The site on this phosphoribosyltransferase posed a mixed chemical problem: a binder had to cover aliphatic and aromatic side chains on helices while accommodating the charges and exposed backbone of neighbouring loops.

Target sequence: MKIRNYSWNDFDAAVMASQRPEGKSLYGLPRGGLIFAVALSHKYNLPLIDYPDSHTILIDDIADKGKNIYKARQQFGLLTAVVLVKRHSCRASNILFIEEVKTEDWIVFPWENKEKAQEDYRQYISRK

Starting binder, a helical miniprotein of 64 residues: MSDEVKELVEIAMKLIIRLAGGSPEKREIAKNRYGDAVIKQLARHSGKTPEEVEKLAEEILKSQ

Predicted complex (target, then binder):
């Protein structure tokens, strides 16, 4: 396991590679999902909303175990999700992704504090 | 307001400005299109009022 820095260039490429979400509105899961949702809203002229409905697409940055998506679905219904990165081990249904990864690399997104992310990584490793 | 929420507001507002193309008129249109939803979602996430988050966003945008 190693640290993978997900750059703003990687983010721009992901937005460029994206397909128009098949829905009427977008809801970004804080924190990084909101950033991706703004970019998709801009590219596809889809409204951002602050409370999902049955035509809303959930947007997140990574689906590791799908915890945040599962939590959102308990509140808002069985909505399709779109993420930047999905781990192959994530078995949650209806998650579309820009990139699927088989590794367990620790991904640091460009909006994250790098010093805190490195601290979190060291704490994670120390518990193994 | 936590440093984490401040960072997210700053990044979101800078992204909105970047996507709008940078002119003052386009920034105002993008603020109106995306800003309300971003502010409300961040307020809910942080436990802050929308007014508190909006004030921070305005301060960040004015510092440009």
């Amino acid at each position: 396991m190693k640290i993978r820095n997900y750059s703003w260039n990687d983010f721009d490429a992901a937005v460029m590679a994206s397909q128009r979400p098949e829905g009427k509105s977008l809801y970004g899961l804080p924190r990084g999902g909101l950033i991706f949702a703004v970019a998709l809203s801009h590219k596809y002229n889809l409204p951002l909303i602050d409370y999902p409905d049955s035509h809303t697409i959930l947007i997140d940055d990574i689906a590791d175990k799908g915890k945040n998506i599962y939590k959102a679905r308990q509140q808002f219904g069985l909505l399709t999700a779109v993420v930047l990165v999905k781990r192959h081990s994530c078995r949650a249904s209806n998650i579309l992704f820009i990139e699927e990864v088989k590794t367990e690399d620790w991904i640091v997104f460009p909006w994250e504090n790098k010093e805190k992310a490195q601290e979190d990584y060291r704490q994670y490793i120390s518990r193994k | 307001m936590s440093d984490e929420v401040k960072e997210l507001v700053e990044i979101a507002m800078k992204l909105i400005i970047r996507l709008a193309g940078g002119s003052p008129e386009k920034r105002e249109i993008a603020k109106n299109r995306y800003g309300d939803a971003v502010i409300k979602q961040l307020a809910r996430h942080s436990g802050k009022t929308p007014e508190e988050v909006e004030k921070l966003a305005e301060e960040i945008l004015k510092s440009q």

All structures were computed, and so was every verdict on whether binding improved, weakened or held. Each design was compared with the baseline, the best design up to that point. Substitutions always refer to the binder.

## Design 1: E4D

E4D was inferior to the starting binder by the score. In helix 1, E4 had packed against target R31 and formed a salt bridge with it. Aspartate keeps the charge but is one carbon shorter, so reach may have mattered in this background, though no reliable pose emerged to check.

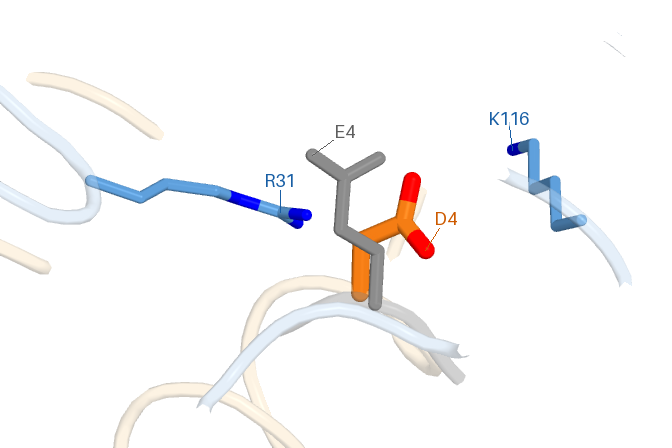
E4D near target R31 and K116, with the old side chain in gray, the new one in orange and target residues in blue. Only one of the repeated predictions is pictured each time, with dashes for its possible hydrogen bonds; some don't hold up in repeat predictions, and the text doesn't count them.

## Design 2: V38A

The score also rated V38A inferior. Binder V38, in helix 2, had rested against target L34, and trimming it to a methyl group plausibly removed useful hydrophobic contact. The new complex could not be modelled with confidence, and the starting binder remained the baseline.

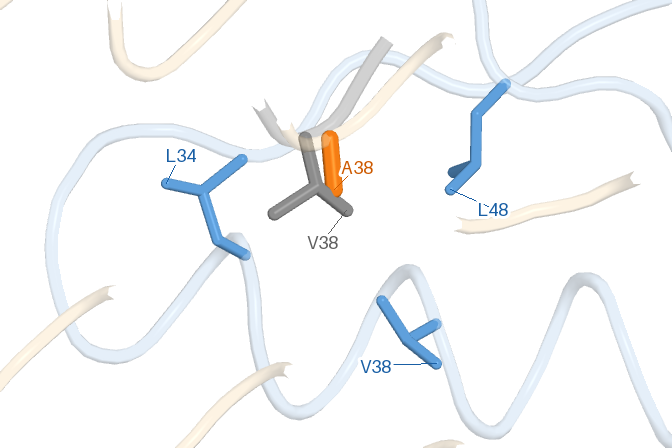
V38A with target L34, V38 and L48.

## Design 3: E4D, L8W, L15F, K62A

Together, E4D, L8W, L15F and K62A were far superior by the score and became the baseline. In helix 1, binder L8 had packed only on target R31, whereas tryptophan also reached G32 and W111. Binder L15 had touched target I35 and V38, and phenylalanine added target W8, F11 and A39. Binder I11 lost its contact with target W8.

Binder D4 bridged to target R31, so aspartate could reach in this setting, while position 62 in helix 3 made no lasting contact in either form. The aromatic rings probably helped by covering more nonpolar surface, but neither was tested alone.

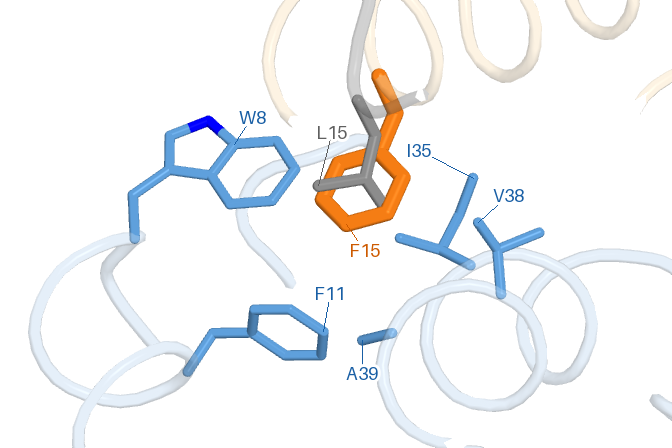
L15F among target W8, F11, I35, V38 and A39.

## Design 4: W8Q, A12L

W8Q with A12L proved far inferior. Glutamine kept the contact with target R31 but gave up G32 and W111, and the salt bridge from binder D4 disappeared. Leucine, replacing an alanine that only grazed target I35, packed on L34 and I35. Losing the indole was a plausible cause, though crowding at position 12 could not be excluded.

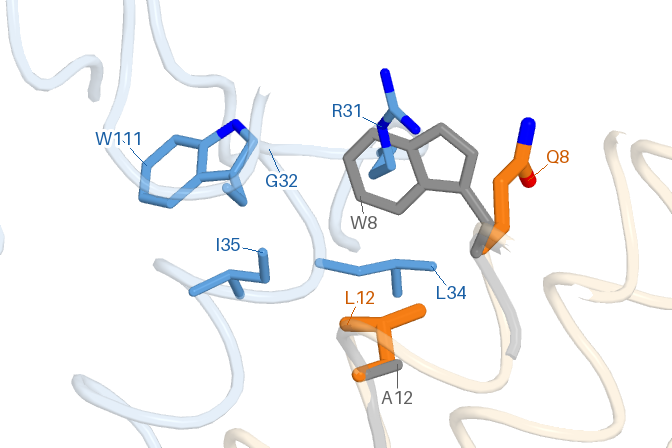
W8Q and A12L with target R31, G32, L34, I35 and W111.

## Design 5: A12L, R18D, K40G, Q41L

By the score, A12L, R18D, K40G and Q41L made a far inferior combination. Binder L12 again reached target L34 and I35, but R18D broke a salt bridge to target D12, and K40G nearly abolished contact with target D50. Binder L41 packed where glutamine had, yet could not hydrogen-bond to the backbone of target G28. Any of these changes, or glycine loosening helix 2, might have contributed.

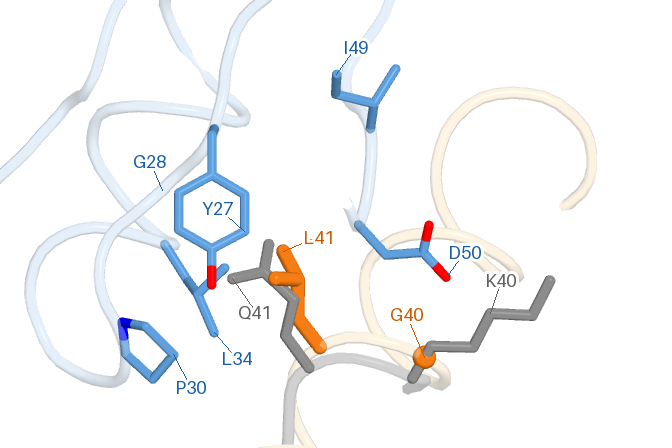
Q41L and K40G with target Y27, G28, P30, L34, I49 and D50.

## Design 6: I16V, R18E, V38A, Q41E

I16V, R18E, V38A and Q41E together scored as far inferior. With no trustworthy pose, only the old contacts offered clues. Binder I16 had packed on target V38, and binder V38 had lightly brushed target V38 and L48; both were shortened. The new glutamates replaced residues lying against target D12 and D50, which could have introduced repulsion.

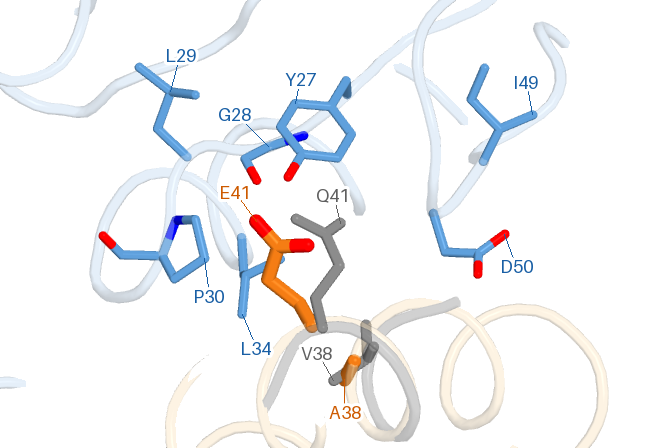
Q41E and V38A laid onto the baseline's pose, with target Y27, G28, L29, P30, L34, I49 and D50.

## Design 7: D4N

D4N alone gave a far inferior design. Aspartate had formed a salt bridge with target R31, whereas asparagine hardly met it. Because the two are nearly the same size, the result pointed to the negative charge as important for predicted binding.

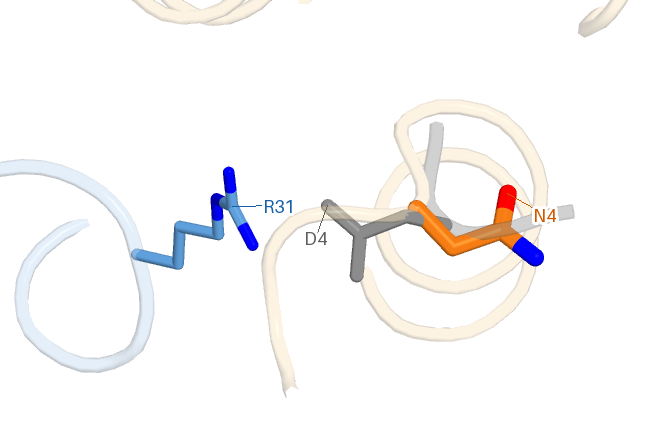
D4N beside target R31.

## Design 8: Q41N, R44E

The score placed Q41N with R44E far below the baseline. In helix 2, asparagine preserved the hydrogen bond to the target G28 backbone but traded contact with D50 for P30. Binder R44 had hydrogen-bonded to target Y27 and the D50 backbone, while glutamate merely skimmed Y27 and Q75. Losing those bonds was a likely cost, although the two substitutions were not separated.

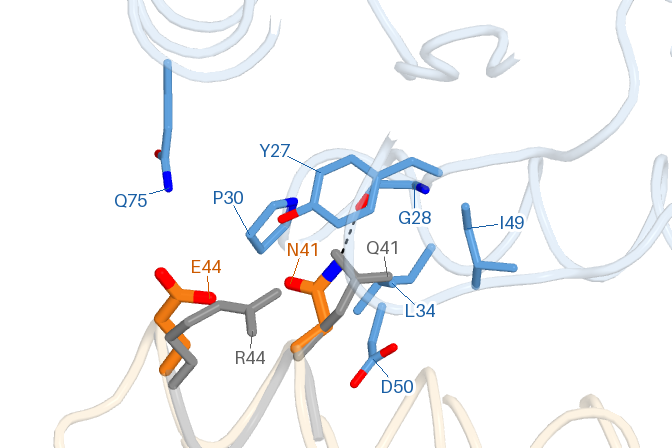
Q41N and R44E with target Y27, G28, P30, L34, I49, D50 and Q75.

## Design 9: A37V

A37V was superior by the score and was carried forward. Alanine in helix 2 had packed on target L48 and I49, and valine kept both while extending to D50. Its two extra methyl groups apparently filled spare room along this loop.

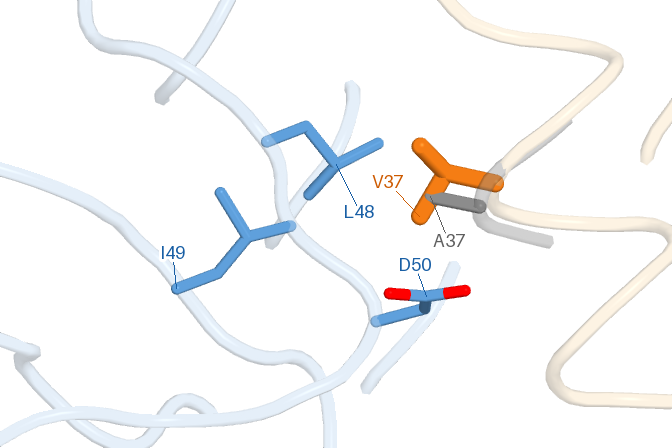
A37V against target L48, I49 and D50.

## Design 10: S2D, V38L

S2D with V38L came out about level, leaving the baseline unchanged. Position 2, in a loop, had no persistent target contact either way. Leucine packed on target L34 and V38, turning marginal contact into firmer packing, but binder W8 lost target G32 and binder Y34 lost target S41. Gains and losses may have cancelled.

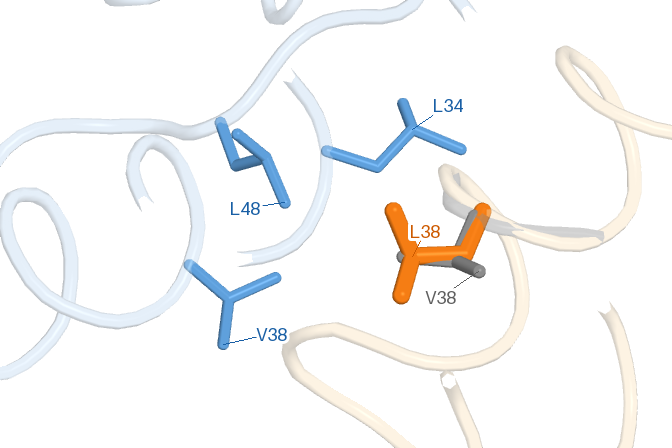
V38L with target L34, V38 and L48.

## Design 11: L19F, K40Q

Pairing L19F with K40Q was far inferior by the score. Binder L19, in helix 1, had sat against target V38 and H42, and binder K40 against target D50. The ring may have been too bulky, or the positive charge may have been missed; without a dependable pose, neither could be confirmed.

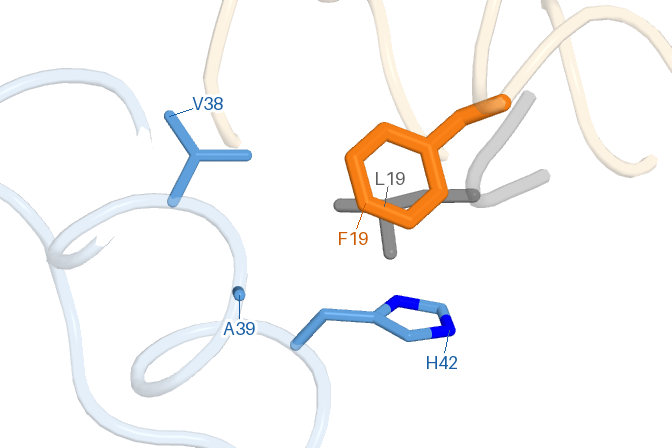
L19F near target V38, A39 and H42.

## Design 12: Y34R

Y34R ranked as far inferior. Tyrosine in helix 2 had packed on target V38, S41, H42 and L48 and hydrogen-bonded to H42. Arginine hydrogen-bonded to S41 instead and lost V38, while binder R18 lost its bridge to target D12. New contacts from binder I16 and L19 did not compensate, suggesting that this partly nonpolar spot suited a neutral ring better than a flexible cation.

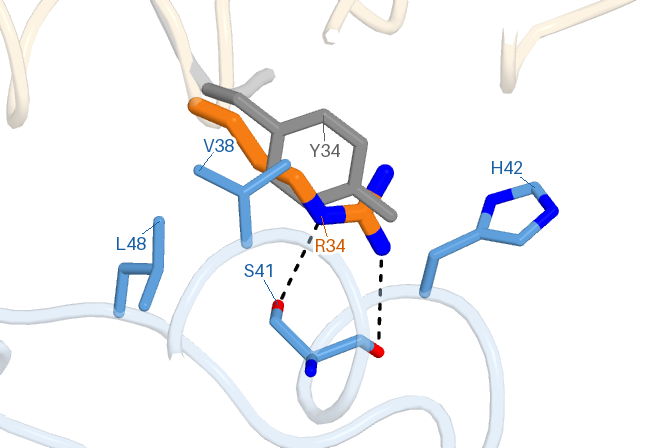
Y34R with target V38, S41, H42 and L48.

## Design 13: A12T, H45E

A12T with H45E produced a superior design, which took over as the baseline. Threonine packed on target L34, where alanine had only grazed I35. In helix 2, histidine had touched target P30 and R31, and glutamate retained only R31. A modest gain in packing or an acid near that arginine could have helped, but no salt bridge from E45 was seen and neither substitution was isolated.

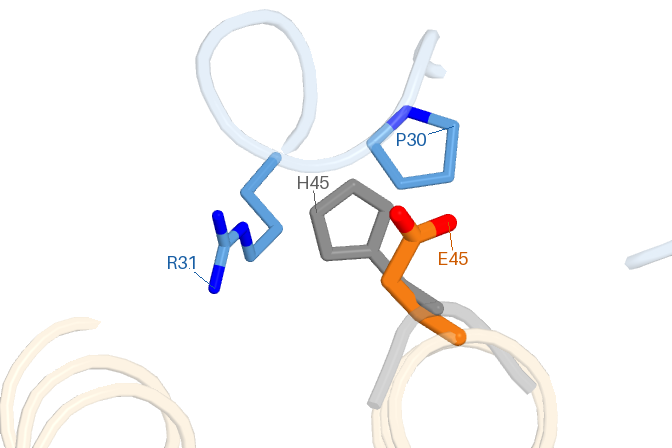
H45E near target P30 and R31.

## Design 14: R33Q, Y34F, L42V, E45I

The score judged R33Q, Y34F, L42V and E45I, all in helix 2, far inferior. Binder Q33 lost the hydrogen bond to target N45, and F34 kept tyrosine's packing but not its bond to target H42. Binder V42 fell short of target R31 and L34, while I45 shifted from R31 to P30. Binder W8 also left target W111 for P30 and L34. A new bridge from binder E7 to target R31 did not offset these losses, whose individual costs remained unknown.

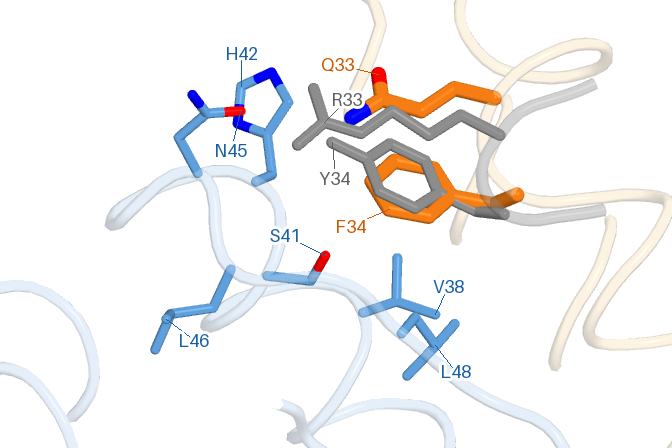
Y34F and R33Q with target V38, S41, H42, N45, L46 and L48.

## Design 15: K40R

K40R was on a par with the baseline and was not adopted. Arginine kept lysine's packing on target D50 and added a salt bridge. The contacts did not explain why this brought no gain, though exposed ion pairs often contribute little.

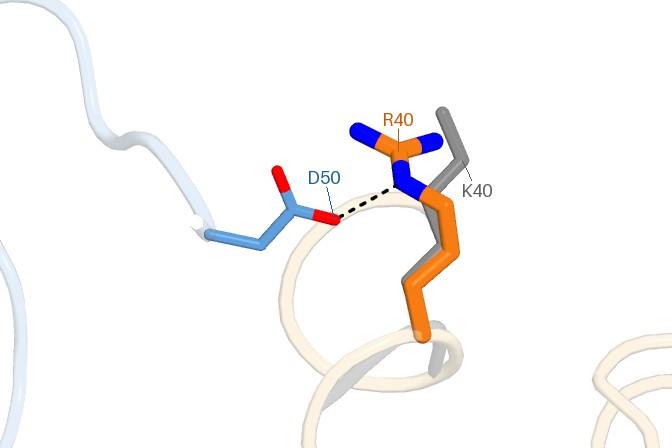
K40R beside target D50.

## Design 16: I11P, K40R

I11P with K40R was inferior by the score. Binder R40 again bridged to target D50, and since K40R alone had been neutral, proline was the likely cause. Isoleucine had packed on target I35 and W111, which proline scarcely reached, and binder W8 lost W111 too. Lacking a backbone NH, proline may also have distorted helix 1.

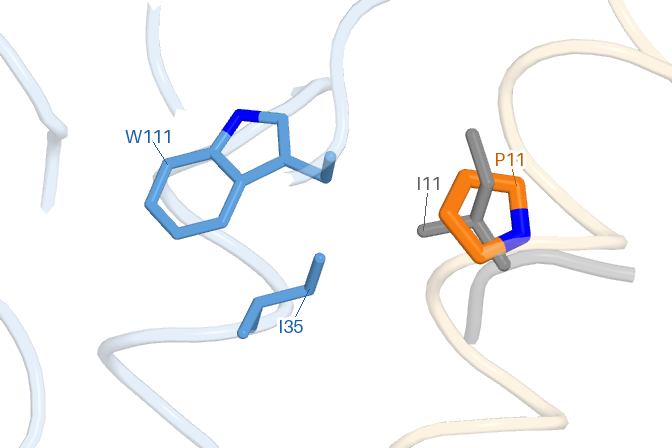
I11P with target I35 and W111.

## What the predictions favored

Design 13 was the best overall, far superior to the start by the score and with a confidently predicted interface. It carried E4D, L8W, A12T, L15F, A37V, H45E and K62A.

Final sequence: MSDDVKEWVEITMKFIIRLAGGSPEKREIAKNRYGDVVIKQLARESGKTPEEVEKLAEEILASQ

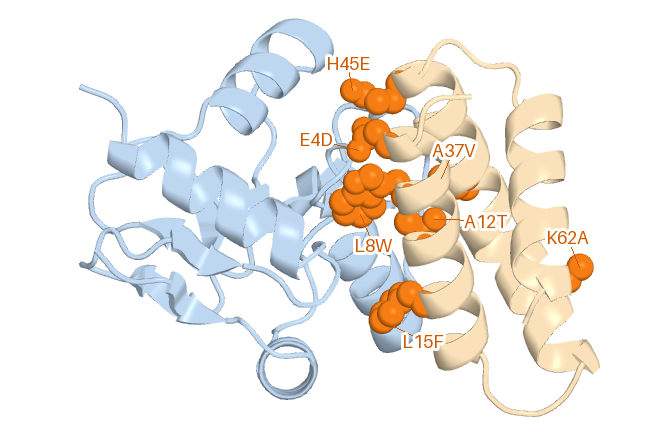
The whole final complex, with the target in pale blue, the binder in pale orange and side chains that differ from the start as orange spheres.

On helix 1, the predictions favored an acid at position 4 facing target R31, and a hydrophobic stripe of W8, I11, F15 and L19 running from target W111 across I35 and V38 to H42. The aromatics at 8 and 15 gained only as part of a group, as did T12 and E45.

On helix 2, they favored tyrosine at 34 against target H42, valine at 37 against target L48 to D50, and valine or leucine at 38. Lysine and arginine served equally at 40. The best design also kept R33, Q41 and R44 as hydrogen-bonding partners for the target, with L42 packed on target L34.

The clearest things to avoid for predicted binding were a neutral amide at 4, proline at 11, arginine at 34 and alanine at 38. Acids at 18, 41 or 44, near the target's own aspartates, appeared only in inferior combinations and were suspect on weaker evidence.